Q: The target is UTP pyrophosphatase: MSDLKYLGAYPAVLQEQVRELIRADRLGVHLAKRYPERHAIQTDKALYAYANGIRQSFLRVAPAIDKVLYDSKLDVLHHALGQHRAISRVQGGKLTAKKEIRIASLFKDAPPEFLEMIVIHELAHLKEREHNKAFYRLCEYMQPGYAQFEFDLRLYLTHLDLSRG

The starting minibinder is: MTPEELFDKYFDEFEEVVEKKAEEYKKENPDDPDAYEDYVEAGLAALAAIYYFIKYKKGKTSLLD

Predicted starting complex, target first:
Amino acid sequence: MSDLKYLGAYPAVLQEQVRELIRADRLGVHLAKRYPERHAIQTDKALYAYANGIRQSFLRVAPAIDKVLYDSKLDVLHHALGQHRAISRVQGGKLTAKKEIRIASLFKDAPPEFLEMIVIHELAHLKEREHNKAFYRLCEYMQPGYAQFEFDLRLYLTHLDLSRG
Amino acid sequence: MTPEELFDKYFDEFEEVVEKKAEEYKKENPDDPDAYEDYVEAGLAALAAIYYFIKYKKGKTSLLD
């Protein structure tokens, strides 16, 4: 039985610290204090421009992105890592990739740091398919503090789950 | 040893540990077709979080600080 489905692979000491925050009913206040802001990127058009701007800044030689959109069917709350899967399409066995990035629509209401984090994650897959050392170095290059934001996103998803239940 | 050198030196060893735990997690969650991959990704995210916490910490003692 896993109380912390988004954090199950994190160190046990850290998971216990998170459980203490939950028991004290302080997880929400913790997140609100660290992430008080929200963003204005509310449409697929705005999301495309946002993601493509980051690509042009850091990944200029990477393939162009064909499509970036919010997708309500990507309910990250039902899959621990649904937000981490980009839809990359290989057309009929060709190596020419048409790149489509789908972002769970819960990120419309998330702090801007988490939107940036998930967009960075998907953009990094344009160069690094595997979650390896090179992948995380690329993510940290594009967003200093990326790994901290991913941990905090997992806290945020935990908080949303608890708020629904 | 620099934080970057620690990351390079120990990443492969910790990755092996994460993969072993992911196999156990998959066995405990047979109805989840993504169990193994989700666990591996979360475990490698955790490894990266610890590494970059050490690299960038300024008096902090936890990722929760």
């Amino acid at each position: 039985m896993s109380d912390l489905k988004y954090l199950g692979a994190y160190p046990a000491v850290l998971q216990e610290q998170v459980r203490e925050l939950i028991r004290a009913d302080r997880l929400g206040v913790h997140l609100a204090k660290r992430y008080p802001e929200r963003h204005a990127i509310q449409t697929d058009k705005a999301l495309y421009a946002y993601a493509n701007g980051i690509r042009q800044s850091f990944l200029r030689v990477a393939p162009a992105i064909d499509k970036v959109l919010y997708d309500s069917k990507l309910d990250v709350l039902h899959h621990a890592l649904g937000q981490h899967r980009a839809i990359s399409r290989v057309q009929g066995g060709k190596l020419t990739a048409k790149k489509e990035i789908r972002i769970a629509s819960l990120f419309k209401d998330a702090p801007p740091e988490f939107l940036e984090m998930i967009v960075i994650h998907e953009l990094a897959h344009l160069k690094e398919r595997e979650h390896n050392k090179a992948f995380y170095r690329l993510c940290e290059y594009m967003q200093p503090g990326y790994a901290q934001f991913e941990f905090d996103l997992r806290l945020y998803l935990t908080h949303l789950d608890l708020s629904r239940g | 040893m620099t934080p970057e050198e620690l990351f390079d030196k120990y990443f492969d060893e910790f990755e092996e540990v994460v993969e072993k735990k992911a196999e156990e997690y998959k066995k405990e969650n047979p109805d989840d077709p993504d169990a193994y991959e989700d666990y591996v990704e979360a475990g490698l995210a955790a490894l990266a979080a610890i590494y970059y916490f050490i690299k960038y910490k300024k008096g902090k003692t936890s990722l929760l600080d």

How does it sit on the target?

A: All structures and outcomes here are computed predictions, plausible but unverified by measurement. On the binder's first helix, F7 and F11 rest against target K133, and D8 forms a salt bridge with target R137. The second helix lays A45 against target E150, and L44 and A48 against target Y136. In the tail, L63 and L64 meet a hydrophobic patch around target L14 and F151. This design is the first baseline.

Q: Does E19->K with F53->S raise, lower or preserve binding?

A: It raises predicted binding, and both substitutions are kept. Neither helical position has a steady target contact before or after, so the contacts don't explain the gain.

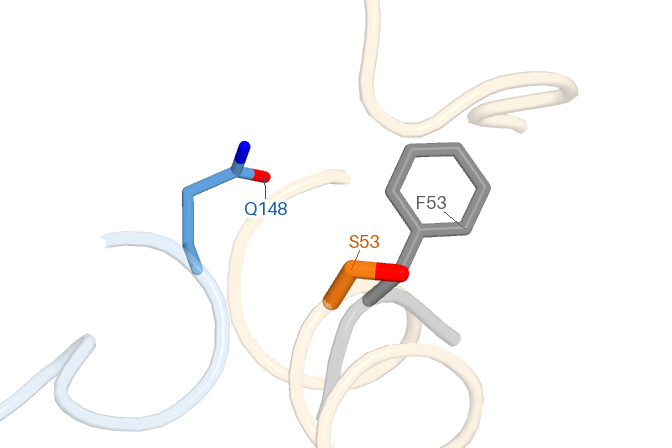
F53->S near target Q148, with the old side chain gray, the new one orange and the target's residues blue. Here and below, any dashes link polar atoms that lie close in one sampled model; the text goes by what most predictions agree on, which may be fewer bonds.

Q: Do E15->K and A42->G make this a better binder?

A: Yes, in the prediction, and both carry forward. On the first helix, K15 now grazes target E130 and H131, where a positive charge may suit the nearby acid. Position 42 brushes target A9, Y10 and R154 with or without its methyl group.

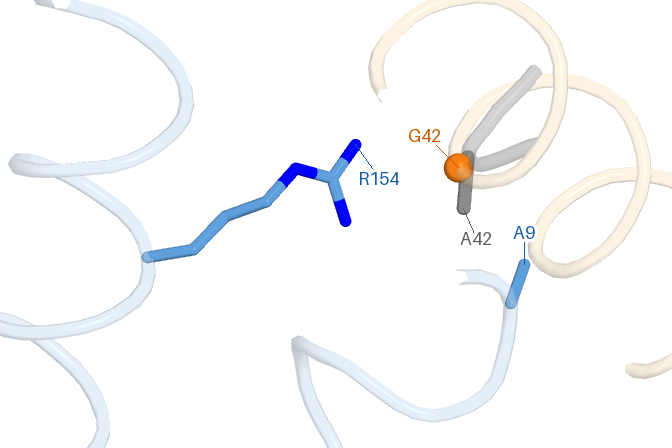
A42->G beside target A9 and R154.

Q: Do G42->L, L63->N and D65->S improve or worsen binding?

A: They greatly worsen predicted binding. L42 gains packing along target L7 to Y10, but the tail lets go. Polar N63 loses the leucine's contacts with target L14, F151 and Q148, and position 65 loses its backbone hydrogen bond to target R34. Those losses may outweigh the new packing.

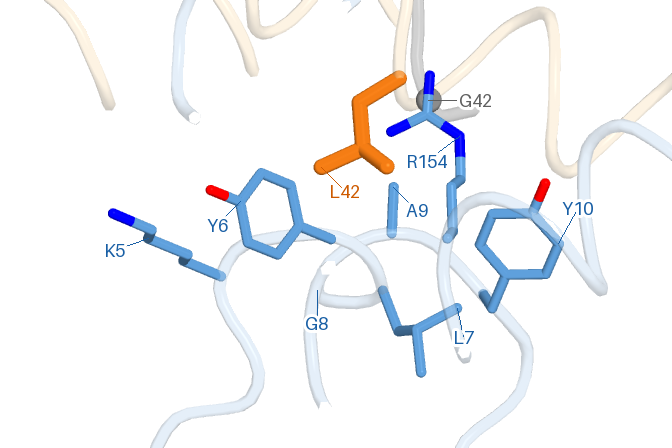
G42->L with target K5 through Y10 and R154.

Q: Weaker or stronger: the variant with V17->I, E41->L, A45->W and L63->F?

A: Much weaker, as modelled. It has no reliable placement on the target, so its contacts can't be read. Tryptophan may not fit where A45 meets target Y136 and E150, but that is conjecture.

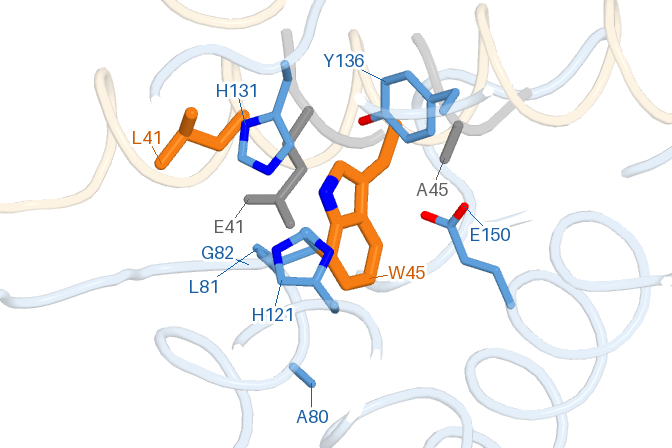
A45->W and E41->L among target L81, H121, H131, Y136 and E150.

Q: What do F14->W, D34->F, I50->Y and Y52->F do to binding?

A: They raise predicted binding, and all join the baseline. Loop residue F34 reaches target H78, which the aspartate does not. F52 keeps the tyrosine's contact with target E140 and adds target R137, while W14 and Y50 have no steady partner. The added aromatic packing may help, though no substitution is isolated.

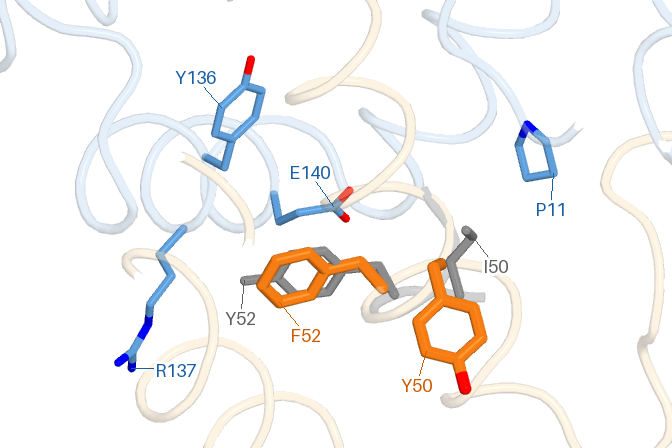
Y52->F and I50->Y with target P11, Y136, R137 and E140.

Q: Is the binder better with E37->N, E41->Q, K60->Y and S62->K?

A: No, it is predicted to be far worse. Q41 still lies against target H131, and N37 gives up only a faint touch on target H78. The likelier cost is in the tail, where the hydrogen bonds from K60 to target Q148 and from S62 to target Q17 disappear.

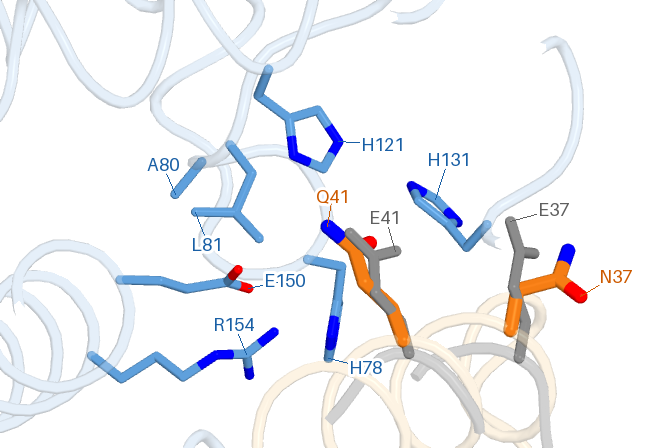
E41->Q and E37->N near target H78, H131 and E150.

Q: Can you tell me whether Y50->L with F52->K improves or worsens binding?

A: It sharply worsens computed binding. L50 picks up target P11, but K52 retains only target E140 and loses target R137, perhaps repelled by its positive charge. The binder shifts, and several first-helix contacts go too.

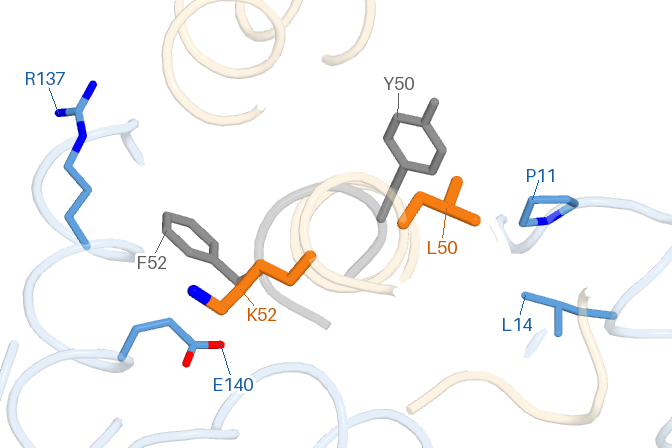
F52->K and Y50->L with target P11, L14, R137 and E140.

Q: Weaker or stronger with E4->L, D8->T and F11->W?

A: Weaker, by prediction. W11 keeps the phenylalanine's partners, but E4's packing and D8's salt bridge, both with target R137, are lost. That suggests acidic side chains suit this basic stretch of the target.

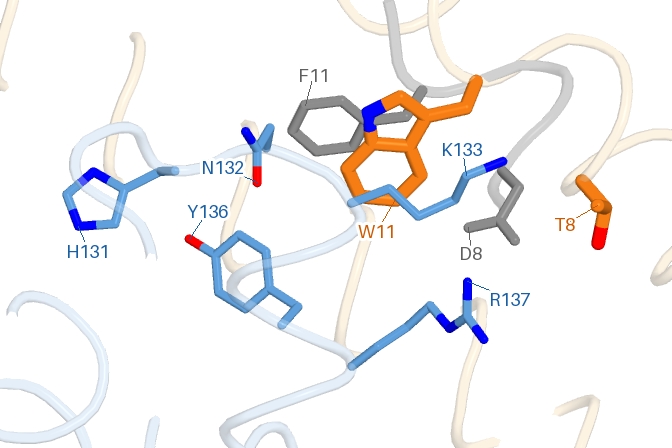
F11->W and D8->T beside target N132, K133, Y136 and R137.

Q: Do V18->I and K57->N raise, lower or preserve binding?

A: They raise expected binding and are carried forward. Neither position, in the first helix and tail loop respectively, holds a target contact before or after, so the reason is unclear.

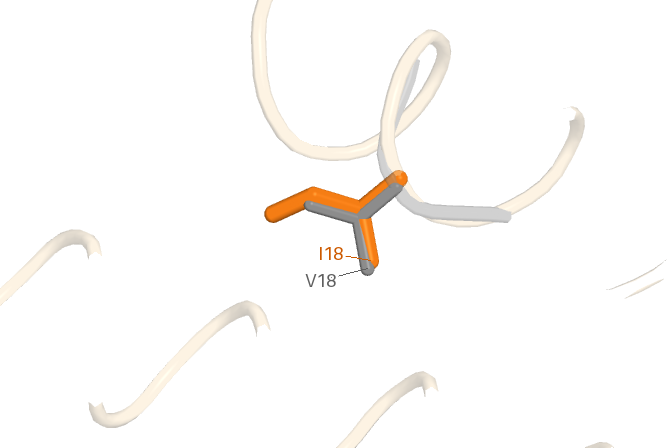
V18->I, with no target residue close enough to draw.

Q: Does A45->R with S53->A make a better binder?

A: No, a far worse one in the model. R45 adds a salt bridge to target E150 and a hydrogen bond to target H121, but brings its charge close to target R154. A53 loses serine's hydrogen bond to the backbone of target Q148. Crowding, repulsion or that lost bond could each contribute.

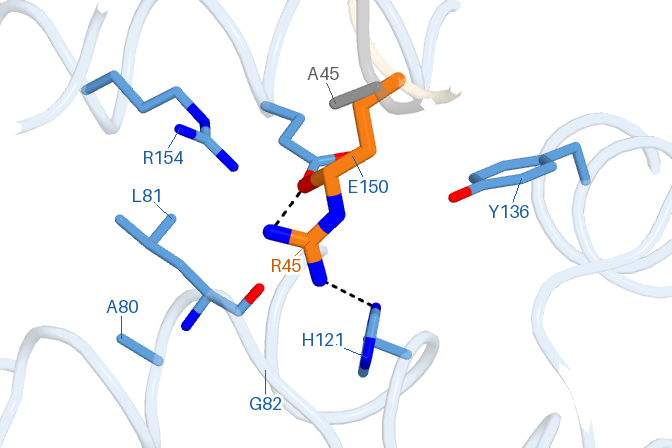
A45->R among target H121, Y136, E150 and R154.

Q: Do E41->S and A45->L improve or worsen things?

A: They worsen predicted binding considerably. L45 adds target Y136 to the alanine's contact with target E150, while S41 only skims target H131, where glutamate packs. Contacts made by binder F7, D8 and S53 also drop away, as though the leucine keeps the helices from seating.

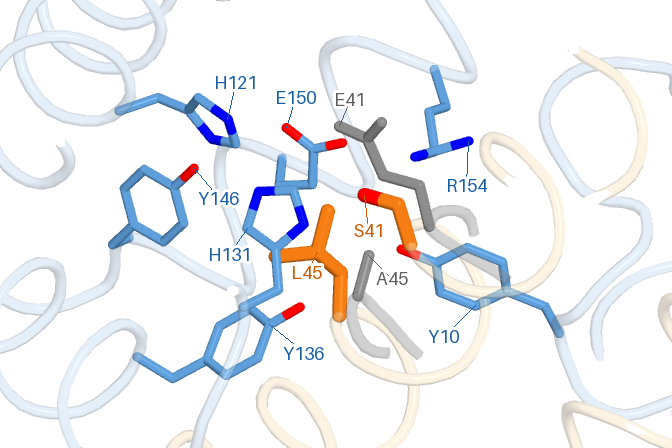
A45->L and E41->S with target H131, Y136, E150 and R154.

Q: Weaker or stronger: the variant with G42->A, L44->M and F52->Y?

A: Far weaker, as computed. A42 and M44 keep their predecessors' partners, but Y52 and binder F7 both lose target R137. This fits a preference for phenylalanine at 52, although such modest changes hardly explain the size of the drop.

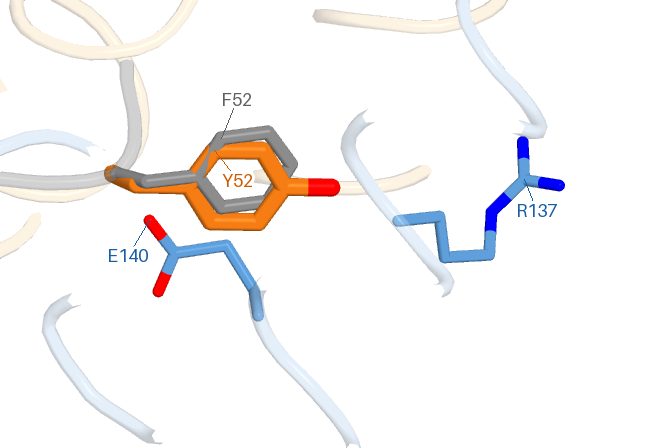
F52->Y beside target R137 and E140.

Q: How does binding respond to K15->P, G42->S, L44->F and A45->I?

A: It is predicted to fall steeply. S42 gains a hydrogen bond to target R154 and I45 reaches target Y136, but F44 meets that tyrosine more loosely than leucine does. P15 loses the lysine's bond to the backbone of target H131, and proline may also distort the first helix.

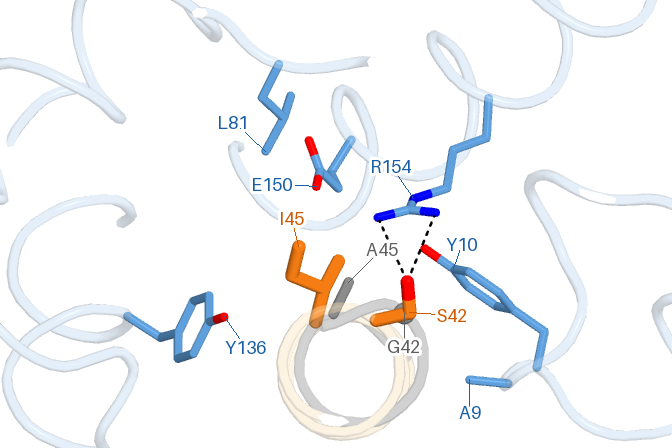
A45->I and G42->S with target Y10, Y136, E150 and R154.

Q: Do D38->Q, Y39->F and A45->F give a better binder?

A: No, the prediction is much worse. F39 still meets target A9, Q38 bonds to the backbone of target K5, and F45 spreads across target H121, Y136, Y146 and E150. Yet E4 loses target R137 and F34 loses target H78. Again, bulk at 45 may cost the fit elsewhere.

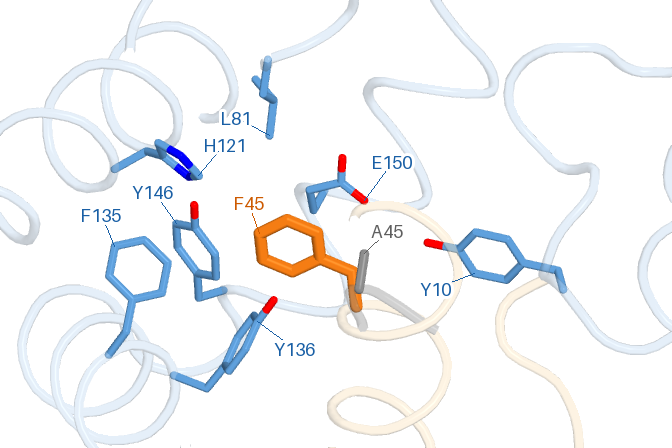
A45->F among target H121, Y136, Y146 and E150.

Q: Does D8->W with E41->Y improve or worsen binding?

A: It greatly worsens modelled binding. Y41 removes a negative charge near target E150 and hydrogen-bonds to it and to target H121, which looks attractive locally. However, W8 gives up the salt bridge to target R137, and binder F7 comes off target K133 and Y136, possibly displaced by the large ring.

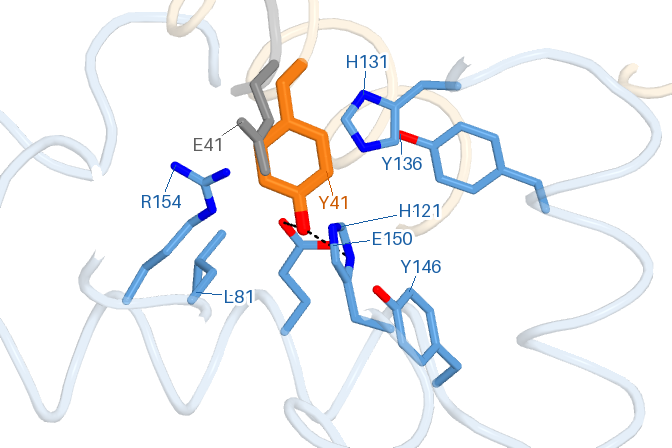
E41->Y with target L81, H121, H131 and E150.

Q: Weaker or stronger with K15->S and K26->A?

A: Neither; predicted binding is about the same, and the baseline stays. S15 loses the hydrogen bond to the backbone of target H131, while binder L44 gains packing on that histidine. Position 26 has no steady contact either way. The K15 bond seems dispensable, or compensated.

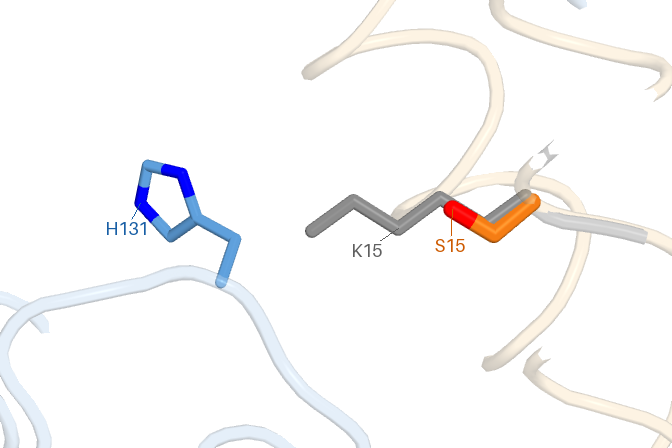
K15->S beside target H131.

Q: Do F34->D, A46->V and F52->L raise, lower or preserve binding?

A: They lower it in the model. D34 trades packing on target H78 for a hydrogen bond, V46 adds target P11, and L52 adds target Y136. Binder K60 loses its bond to target Q148, but S53 gains others, so the contacts give no clear explanation.

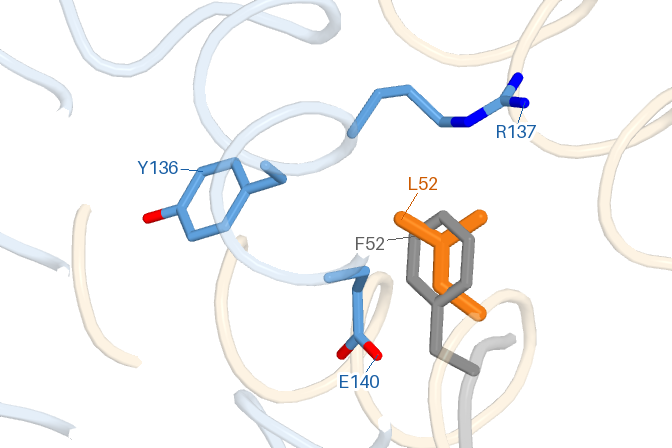
F52->L with target Y136, R137 and E140.

Q: Do F7->L and L64->A make it a better binder?

A: No, it is expected to be far worse. L7 loses the ring's contacts with target K133, Y136 and R137. L64 nestles among target L14, Q17, V18, L21, H30 and F151, whereas A64 makes only a backbone hydrogen bond to target R34. The binder shifts, probably because both hydrophobic anchors shrink together.

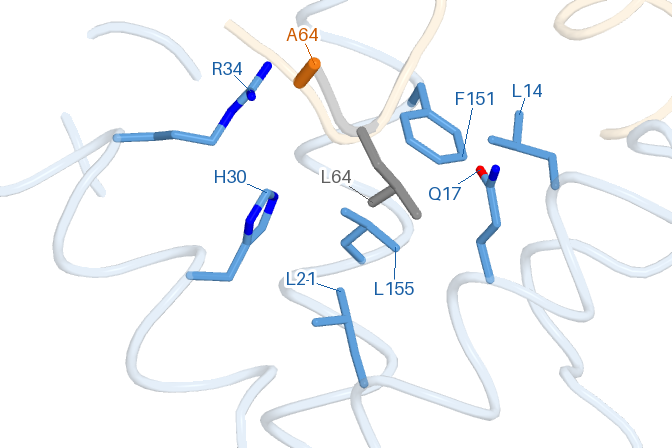
L64->A with target L14, Q17, L21, H30, R34 and F151.

Q: Do D38->E, K55->L and T61->K improve or worsen binding?

A: They improve predicted binding and are kept. On the second helix, D38 only grazes target H78, while E38 hydrogen-bonds to both its side chain and its backbone. The extra methylene plausibly supplies the reach, though L55 and K61, which lack steady contacts, may contribute indirectly.

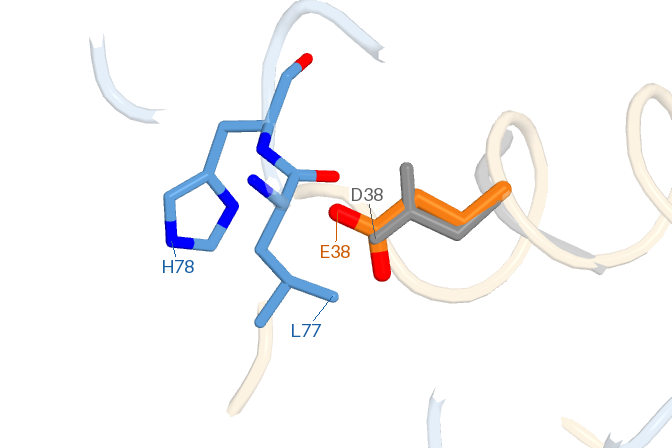
D38->E beside target L77 and H78.

Q: Which design comes out best overall?

A: That last variant, predicted to be far better than the start, with a confidently modelled interface. It carries F14->W, E15->K, V18->I, E19->K, D34->F, D38->E, A42->G, I50->Y, Y52->F, F53->S, K55->L, K57->N and T61->K.

Its sequence is: MTPEELFDKYFDEWKEVIKKKAEEYKKENPDDPFAYEEYVEGGLAALAAYYFSILYNKGKKSLLD

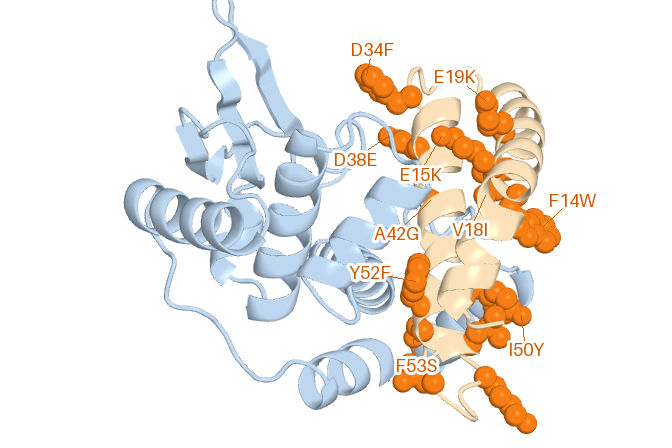
The whole final complex, with the target pale blue, the binder pale orange and side chains that differ from the start as orange spheres.

Q: What does this target want from a binder?

A: The predictions favor a first helix with aromatic F7 and F11 against target K133, and acidic E4 and D8 beside target R137. Further along, they favor F34 and E38 at target H78, F52 across target R137 and E140, and small residues at 42 and 45, with E41 retained against target H131. In the tail, they favor leucines at 63 and 64 on the patch around target L14 and F151. Polar side chains support these, with S53 and K60 bonding to target Q148 and S62 to target Q17.

Every variant that enlarges G42 or A45, or replaces E41, is predicted to fare far worse, even when it adds contacts. Shrinking the hydrophobic anchors or removing the D8 salt bridge is also disfavored. Because the substitutions come in groups, each preference is an inference, best supported where it recurs, as with alanine at 45.